The starting design is a 67-residue minibinder against a PRC-barrel domain protein from Cesiribacter andamanensis.

Target sequence: MENQWSFLKDLKSTTIHLKDGASGGTLDDIVVDLNTGRLAFYTLKSKGFLGEGIDRAALPPNVLRSQRGDVRIMADTDRLRAAPGTADGWPQQYDSQFVDTLYRHYGYSPDHP

Starting binder: PPSDREYVVLRFIQRSTGGTGYPVLTDESIIDRLRRRGVDPEKVDLDNIQVEISEDYTITVYVPKLQ

Predicted complex (target, then binder):
Amino acid sequence: MENQWSFLKDLKSTTIHLKDGASGGTLDDIVVDLNTGRLAFYTLKSKGFLGEGIDRAALPPNVLRSQRGDVRIMADTDRLRAAPGTADGWPQQYDSQFVDTLYRHYGYSPDHP
Amino acid sequence: PPSDREYVVLRFIQRSTGGTGYPVLTDESIIDRLRRRGVDPEKVDLDNIQVEISEDYTITVYVPKLQ
């Protein structure tokens, strides 16, 4: 992806679509790794597709793609529901093991952009 | 960002204190960084904060100075 800047307020209101194109929710938080200054993960505020009592998920940026002008989650809803950082949330303190597990759940390396 | 404005440029790296928690990009976390850099938050345009995320996921925050 090309380097581009965005207004922070626009990033934090981005509609995130499910793989089939339906609205899945909005991008909520941008979480930073303080050791490196790099993006750790986004958080999603879901529209209720994650199951009873679950309204948030952690998403590595790798799982999101721009497709036909929309930002889409390229994982099925079952994979989203099973992911670290969905039902169990994420740690309040930075935890590289959590981040590693999150990325690997979706088939990505936490050391690669 | 557009070259017709001046910016305070922020990186969210905290090696000297061992950084705790997951910092999120919010007005509050950005104001904290500005103050740590000796920048008065009343001298910047907090309504038009810009973020660049590079291909290696490096985050750069641009806070416009007031005109």

The binder sits against the target backbone to backbone. Its Pro23 and Leu25 hydrogen-bond to target Val32 and Ile30, its Ile49 and Val51 to target Leu8 and Ser6, and its Tyr57 and Ile59 to target Leu39 and Gly37. All structures and binding outcomes here are computed predictions, not measurements. Each trial mutates the best binder so far, called the template.

## Trial 1

Introducing p.Tyr22Phe + p.Pro23Ile is predicted to raise binding greatly. Without its hydroxyl, residue 22 loses a hydrogen bond to the target's Asp95 backbone, but stays against Val31, Tyr94 and Val99 and now reaches Asp33, Ala40 and Ser96. Ile23 keeps proline's contacts, and binder Gly21 gains a backbone bond to target Leu34. Removing proline may regularize the strand, though neither mutation is tested alone. Both are carried forward.

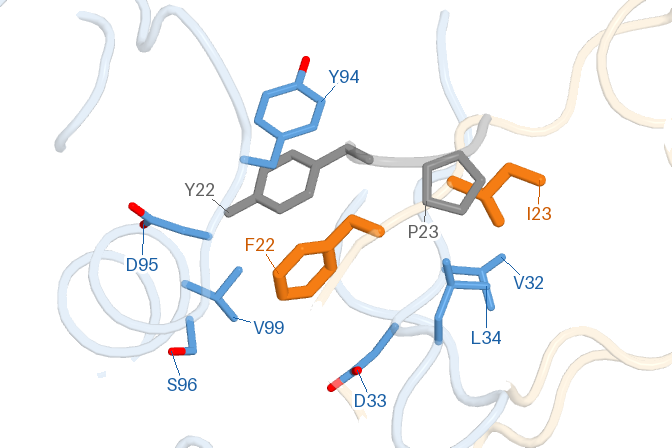
Mutations p.Tyr22Phe + p.Pro23Ile, with old side chains gray, new ones orange, and target residues including Val32, Leu34 and Tyr94 blue. In every panel, a dashed line is a polar contact in that particular model; the description keeps to bonds found in a majority of the models.

## Trial 2

With p.Leu25Ile + p.Ile53Arg in place, the modeled binder falls far below the template. Leu25 packs against target Ile30 and Val32; Ile25 loses both, along with the backbone bond, perhaps because it branches closer to the main chain. Arg53 gives up isoleucine's light contact with target Leu39 and Tyr42. The template stays.

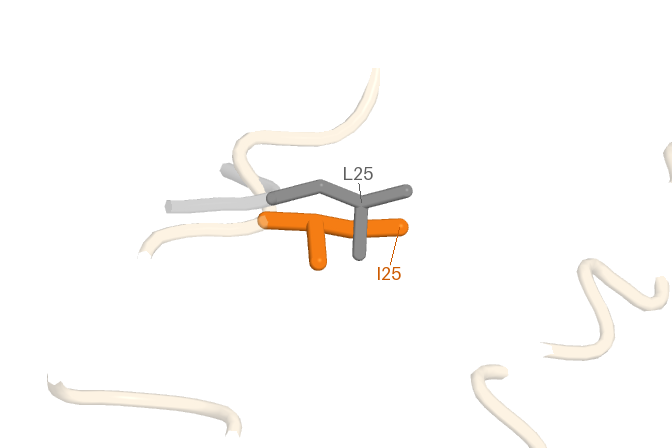
Mutation p.Leu25Ile, with the old binder laid onto the new pose.

## Trial 3

Applied to the template, p.Gly21Pro + p.Asp47Glu + p.Gln50Ile + p.Tyr57Arg favors predicted binding. Arg57 trades packing against target Leu39 and Pro113 for a hydrogen bond to Asn62. The other positions keep their contacts, although Pro21 may stiffen its loop and nonpolar Ile50 may better suit target Trp5 and Phe7. The credit cannot be divided, and all four enter the template.

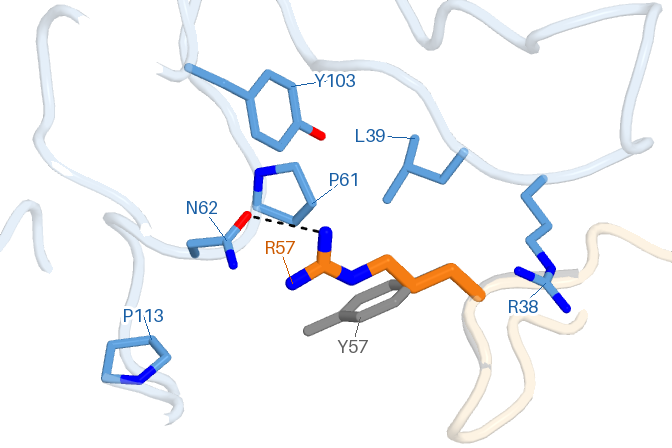
Mutation p.Tyr57Arg beside target Leu39, Pro61, Asn62 and Pro113.

## Trial 4

In the p.Ile23Ala + p.Ile49Thr + p.Val51Ile + p.Ile59Lys variant, predicted binding is far weaker than in the template. No reliable pose emerges, so only the old contacts offer clues. Ile59 lies against target Val32 and Leu39, where lysine's charge would probably be costly, and a larger residue 51 might crowd target Leu8 and Leu11. All four are discarded.

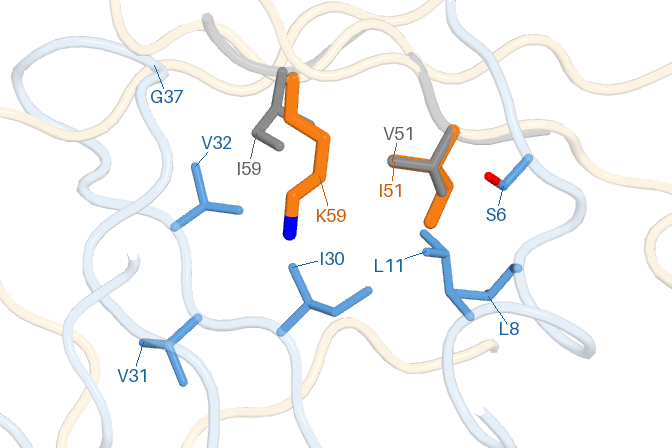
Mutations p.Val51Ile + p.Ile59Lys, laid onto the earlier pose, with target Leu8, Leu11 and Val32.

## Trial 5

Versus the template, p.Ile23Gly + p.Leu25Gln + p.Ile49Phe + p.Ile50Val is expected to bind far worse. Gly23 and Gln25 only graze the target and lose their backbone bonds to its Val32 and Ile30, while positions 49 and 50 keep their partners. Flexible glycine and polar glutamine plausibly loosen the pairing along this hydrophobic strand. None is kept.

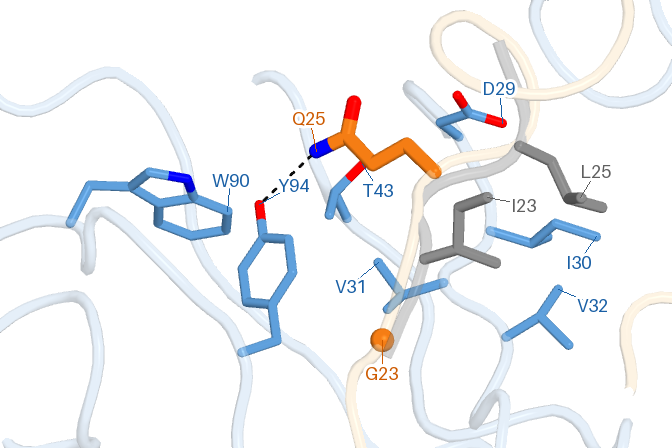
Mutations p.Leu25Gln + p.Ile23Gly near target Ile30, Val31 and Val32, with the old binder laid onto the new pose.

## Trial 6

Scoring p.Val24Tyr + p.Asn48Ile suggests poorer predicted binding. Tyr24 reaches beyond target Asp29 to Val31 and hydrogen-bonds to Tyr94, while Ile48 stays on target Phe7. However, binder Glu47 loses its backbone bond to target Lys9, and binder Val51 leaves target Leu11. These losses may outweigh the local gain, and the template stands.

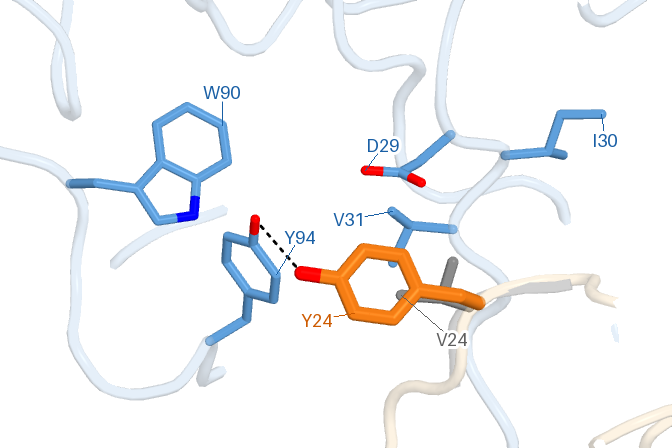
Mutation p.Val24Tyr with target Asp29, Val31 and Tyr94.

## Trial 7

Introducing p.Pro2Phe + p.Asn48Met is predicted to lower binding. The new side chains keep their respective target partners, Trp5 and Phe7. Binder Glu47 again loses its bond to target Lys9, so Asn48 may help shape that binder loop. Both mutations are dropped.

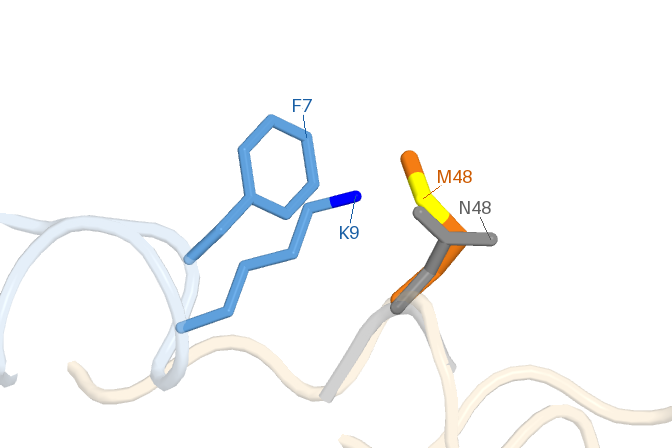
Mutation p.Asn48Met beside target Phe7 and Lys9.

## Trial 8

With p.Pro2Met + p.Ile13Tyr + p.Gln14Arg + p.Thr58Asn in place, the modeled binder underperforms the template. Met2 largely slips off target Trp5, and Tyr13 exchanges target Asn35 for Gly37. Arg14 keeps the backbone bond to target Leu34, and Asn58 gains a hydrogen bond to target Arg38. These mixed changes do not clearly explain the decline. The template stays.

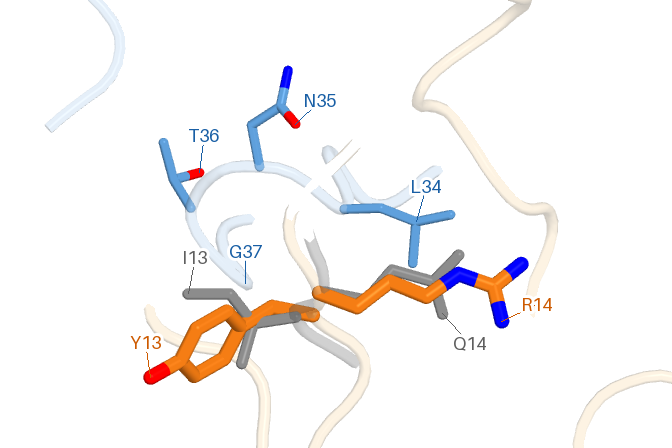
Mutations p.Ile13Tyr + p.Gln14Arg along target Leu34 to Gly37.

## Trial 9

Applied to the template, p.Ile13Leu + p.Ile50Lys + p.Glu52Arg + p.Ile59Gln strongly disfavors predicted binding. Leu13, Lys50 and Arg52 keep or extend their packing. Gln59 adds a hydrogen bond to target Gly37 but leaves Leu39, and binder Asp56 loses its salt bridge to target Arg38. Lost hydrophobic cover and charge pairing could both contribute. Nothing carries forward.

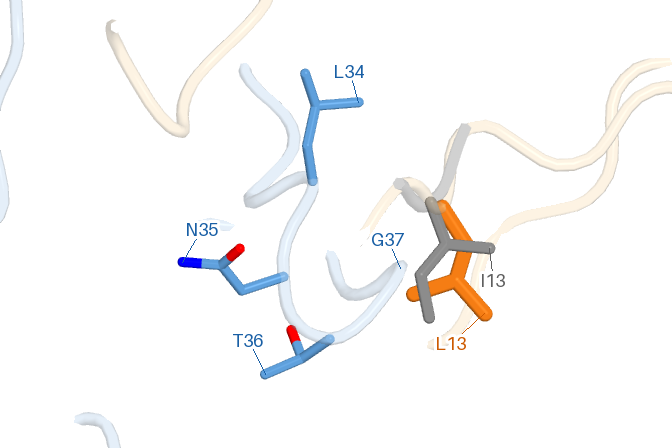
Mutation p.Ile13Leu with target Asn35, Thr36 and Gly37.

## Trial 10

In the p.Gln14Met + p.Phe22Arg + p.Leu25Val + p.Asp56Glu variant, computed binding is much weaker. Of the broad target patch under Phe22, Arg22 retains only Val31 and Tyr94, suggesting that a flexible, charged chain replaces the ring poorly. Val25 swaps target Val32 for Leu8, and Glu56 lacks the salt bridge to target Arg38. Met14 adds packing against target Leu34, but the set is discarded.

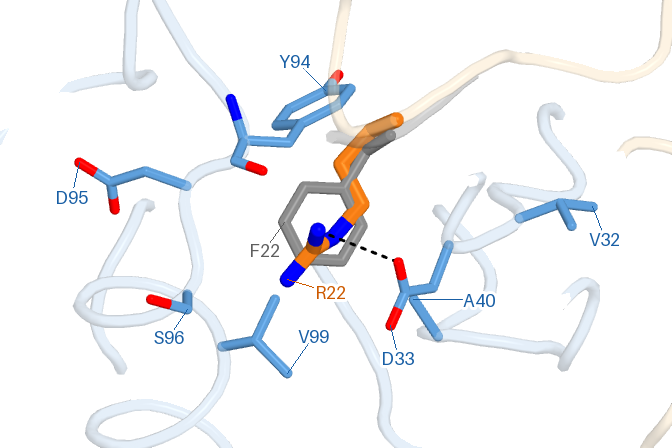
Mutation p.Phe22Arg with target Asp33, Ala40, Tyr94 and Val99.

## Trial 11

Versus the template, p.Gln14Thr + p.Pro21Val + p.Ile23Leu + p.Ile49Tyr is predicted to bind far worse. Each position keeps its backbone bond, and Thr14 and Val21 even add packing against target Leu34. Only binder Ile13's contact with target Asn35 disappears, so the contacts leave this large drop unexplained. The template holds.

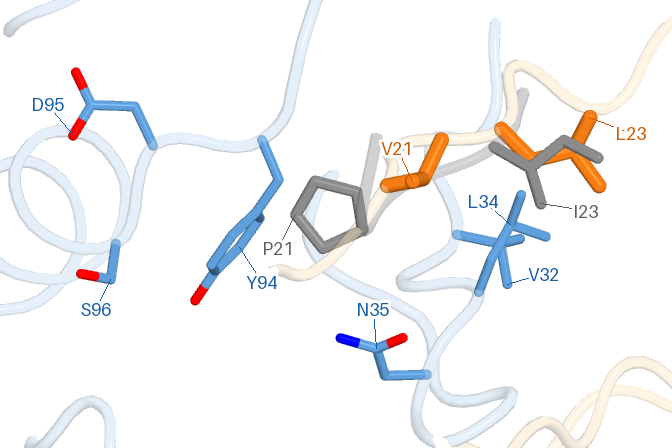
Mutations p.Pro21Val + p.Ile23Leu near target Val32, Leu34 and Asn35.

## Trial 12

Scoring p.Phe12Glu + p.Ile23Thr points to poorer predicted binding. Thr23 preserves the backbone bond to target Val32 and the packing against Leu34. Phe12 brushes those same residues, whereas Glu12 makes no lasting contact, perhaps because a carboxylate suits their nonpolar side chains poorly. Neither is kept.

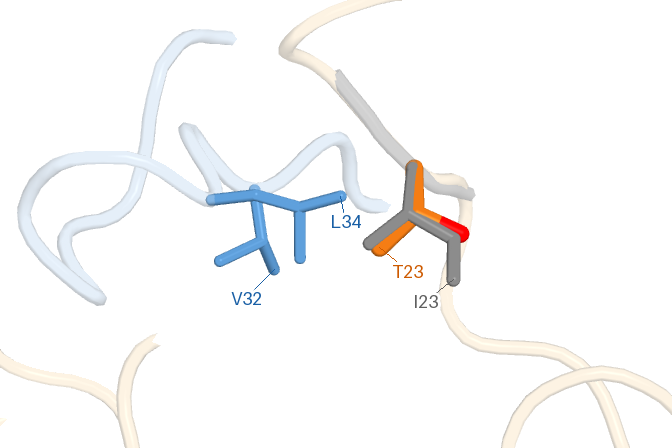
Mutation p.Ile23Thr beside target Val32 and Leu34.

## Trial 13

Introducing p.Pro2Leu + p.Phe12Asn + p.Gln14Val + p.Ile23Ser is expected to lower binding sharply. Leu2 and Ser23 retain their contacts, but Asn12 disengages, Val14 loses the backbone bond to target Leu34, and binder Ile13 leaves target Asn35 and Thr36. Release of this binder loop is a likely cause. The template stays.

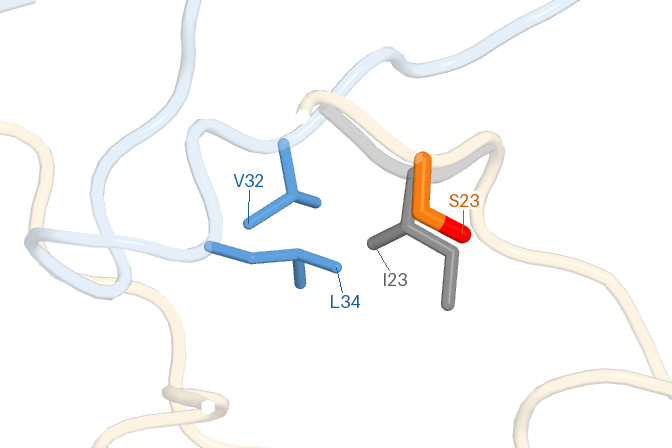
Mutation p.Ile23Ser with target Val32 and Leu34.

## Trial 14

With p.Pro1Tyr + p.Pro2Val + p.Val51Thr + p.Ile53Ser in place, the binder is predicted to trail the template by a wide margin. It cannot be placed with confidence. In the template, both prolines lie near target Trp5, Val51 rests against target Leu8 and Leu11, and Ile53 skims target Leu39 and Tyr42. Small polar side chains may cover those surfaces poorly. All four are dropped.

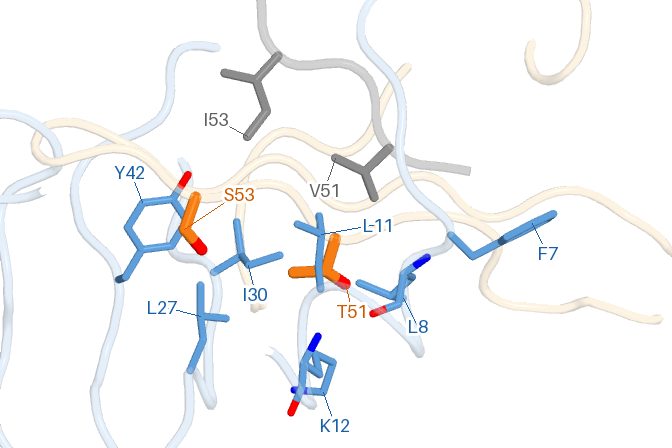
Mutations p.Val51Thr + p.Ile53Ser, laid onto the earlier pose, with target Leu8, Leu11 and Tyr42.

## Trial 15

Applied to the template, p.Asn48Pro + p.Arg57Phe heavily disfavors modeled binding. No dependable pose results. Phenylalanine cannot reproduce arginine's hydrogen bond to target Asn62, but the earlier Tyr57 shows that a ring can fit. Distortion by Pro48 of the binder loop beside target Phe7 is therefore at least as plausible. Neither is adopted.

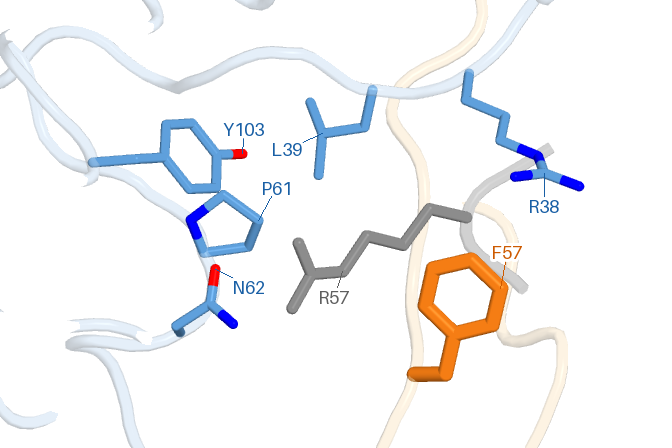
Mutation p.Arg57Phe, laid onto the earlier pose, with target Leu39, Pro61 and Asn62.

## Trial 16

In the p.Phe12Arg + p.Gln14Ile + p.Pro21Tyr + p.Asn48Met variant, predicted binding is far weaker. Tyr21 and Met48 keep their partners, but Arg12 and Ile14 lose hold of the target. Binder Pro2, Ile13 and Glu47 also let go of target Trp5, Thr36 and Lys9, respectively, suggesting that several loops shift. The template stands.

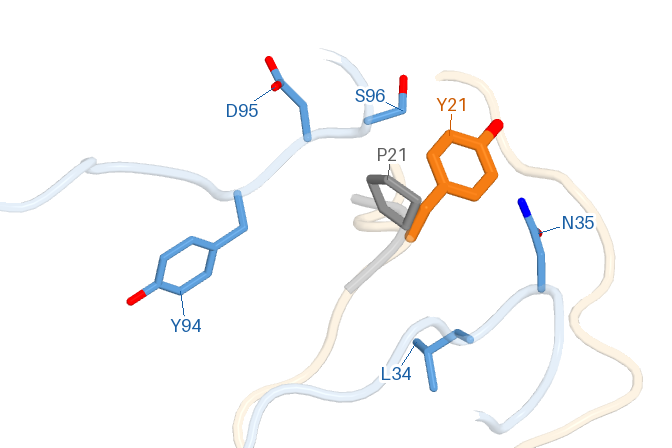
Mutation p.Pro21Tyr near target Leu34, Asn35 and Asp95.

## Trial 17

Versus the template, p.Phe12Leu + p.Phe22His + p.Ile49Thr + p.Glu52Tyr is predicted to bind about equally well. His22 covers less of the target than phenylalanine but hydrogen-bonds to its Tyr94 backbone. Leu12 settles against target Val32, Tyr52 lies along target Asn3 to Trp5, and Thr49 still holds target Leu8. Gains and losses may cancel, and the template is retained.

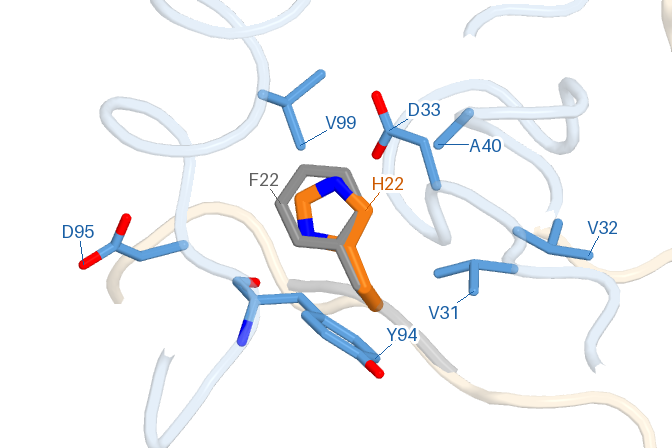
Mutation p.Phe22His with target Val31, Asp33, Tyr94 and Val99.

## Trial 18

Scoring p.Arg11Tyr + p.Ile13Glu + p.Ile23Thr + p.Ile49Val suggests essentially unchanged predicted binding. Position 11 remains unengaged, Glu13 keeps target Thr36 but not Asn35, and Thr23 and Val49 preserve their contacts. Binder Phe12 now packs against target Val32 and Leu34. Thr23 being tolerated here hints that Glu12 is the liability in trial 12. The template stays.

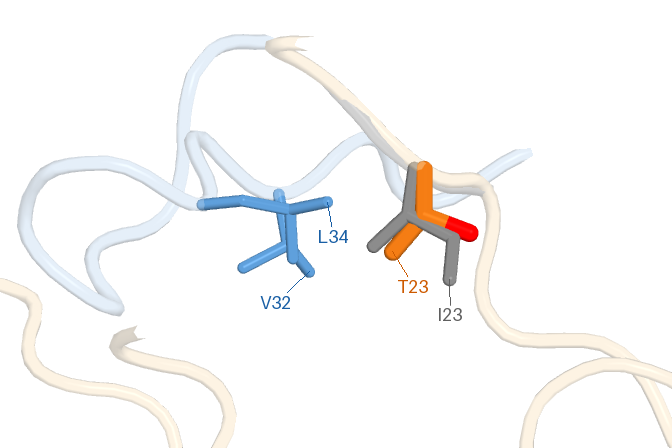
Mutation p.Ile23Thr next to target Val32 and Leu34.

## The resulting design

The best design is the trial 3 variant, carrying p.Gly21Pro + p.Tyr22Phe + p.Pro23Ile + p.Asp47Glu + p.Gln50Ile + p.Tyr57Arg. It has a confidently modeled interface and is predicted to bind far better than the start.

Final binder: PPSDREYVVLRFIQRSTGGTPFIVLTDESIIDRLRRRGVDPEKVDLENIIVEISEDRTITVYVPKLQ

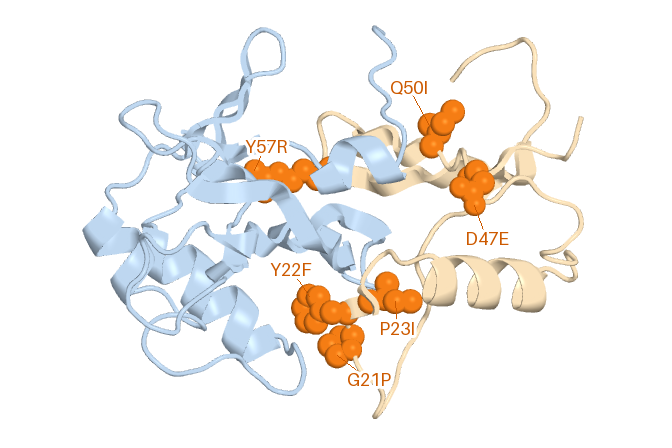
The final complex, with the target pale blue, the binder pale orange, and side chains that differ from the start as orange spheres.

The predictions favor backbone pairing with target Ser6, Leu8, Ile30, Val32, Leu34, Gly37 and Leu39, flanked by nonpolar side chains. Because mutations come in groups, individual preferences are inferences. Binder position 22 suits a ring, with phenylalanine favored and histidine tolerated, supported by Pro21, Ile23 and Leu25. Aliphatic residues at binder 49 to 51 and 59 cover target Trp5, Phe7, Leu8, Leu11 and Leu39, although threonine can serve at 49, as at 23. The favored polar pairs are binder Asp56 with target Arg38 and binder Arg57 with target Asn62.

In the binder, the predictions argue against polar or charged replacements at 12, 51, 53 and 59, arginine at 22, very small residues at 23, and replacing Pro2, Gln14, Leu25 or Asn48. They favor preserving the paired backbone and its hydrophobic cover over simply adding contacts.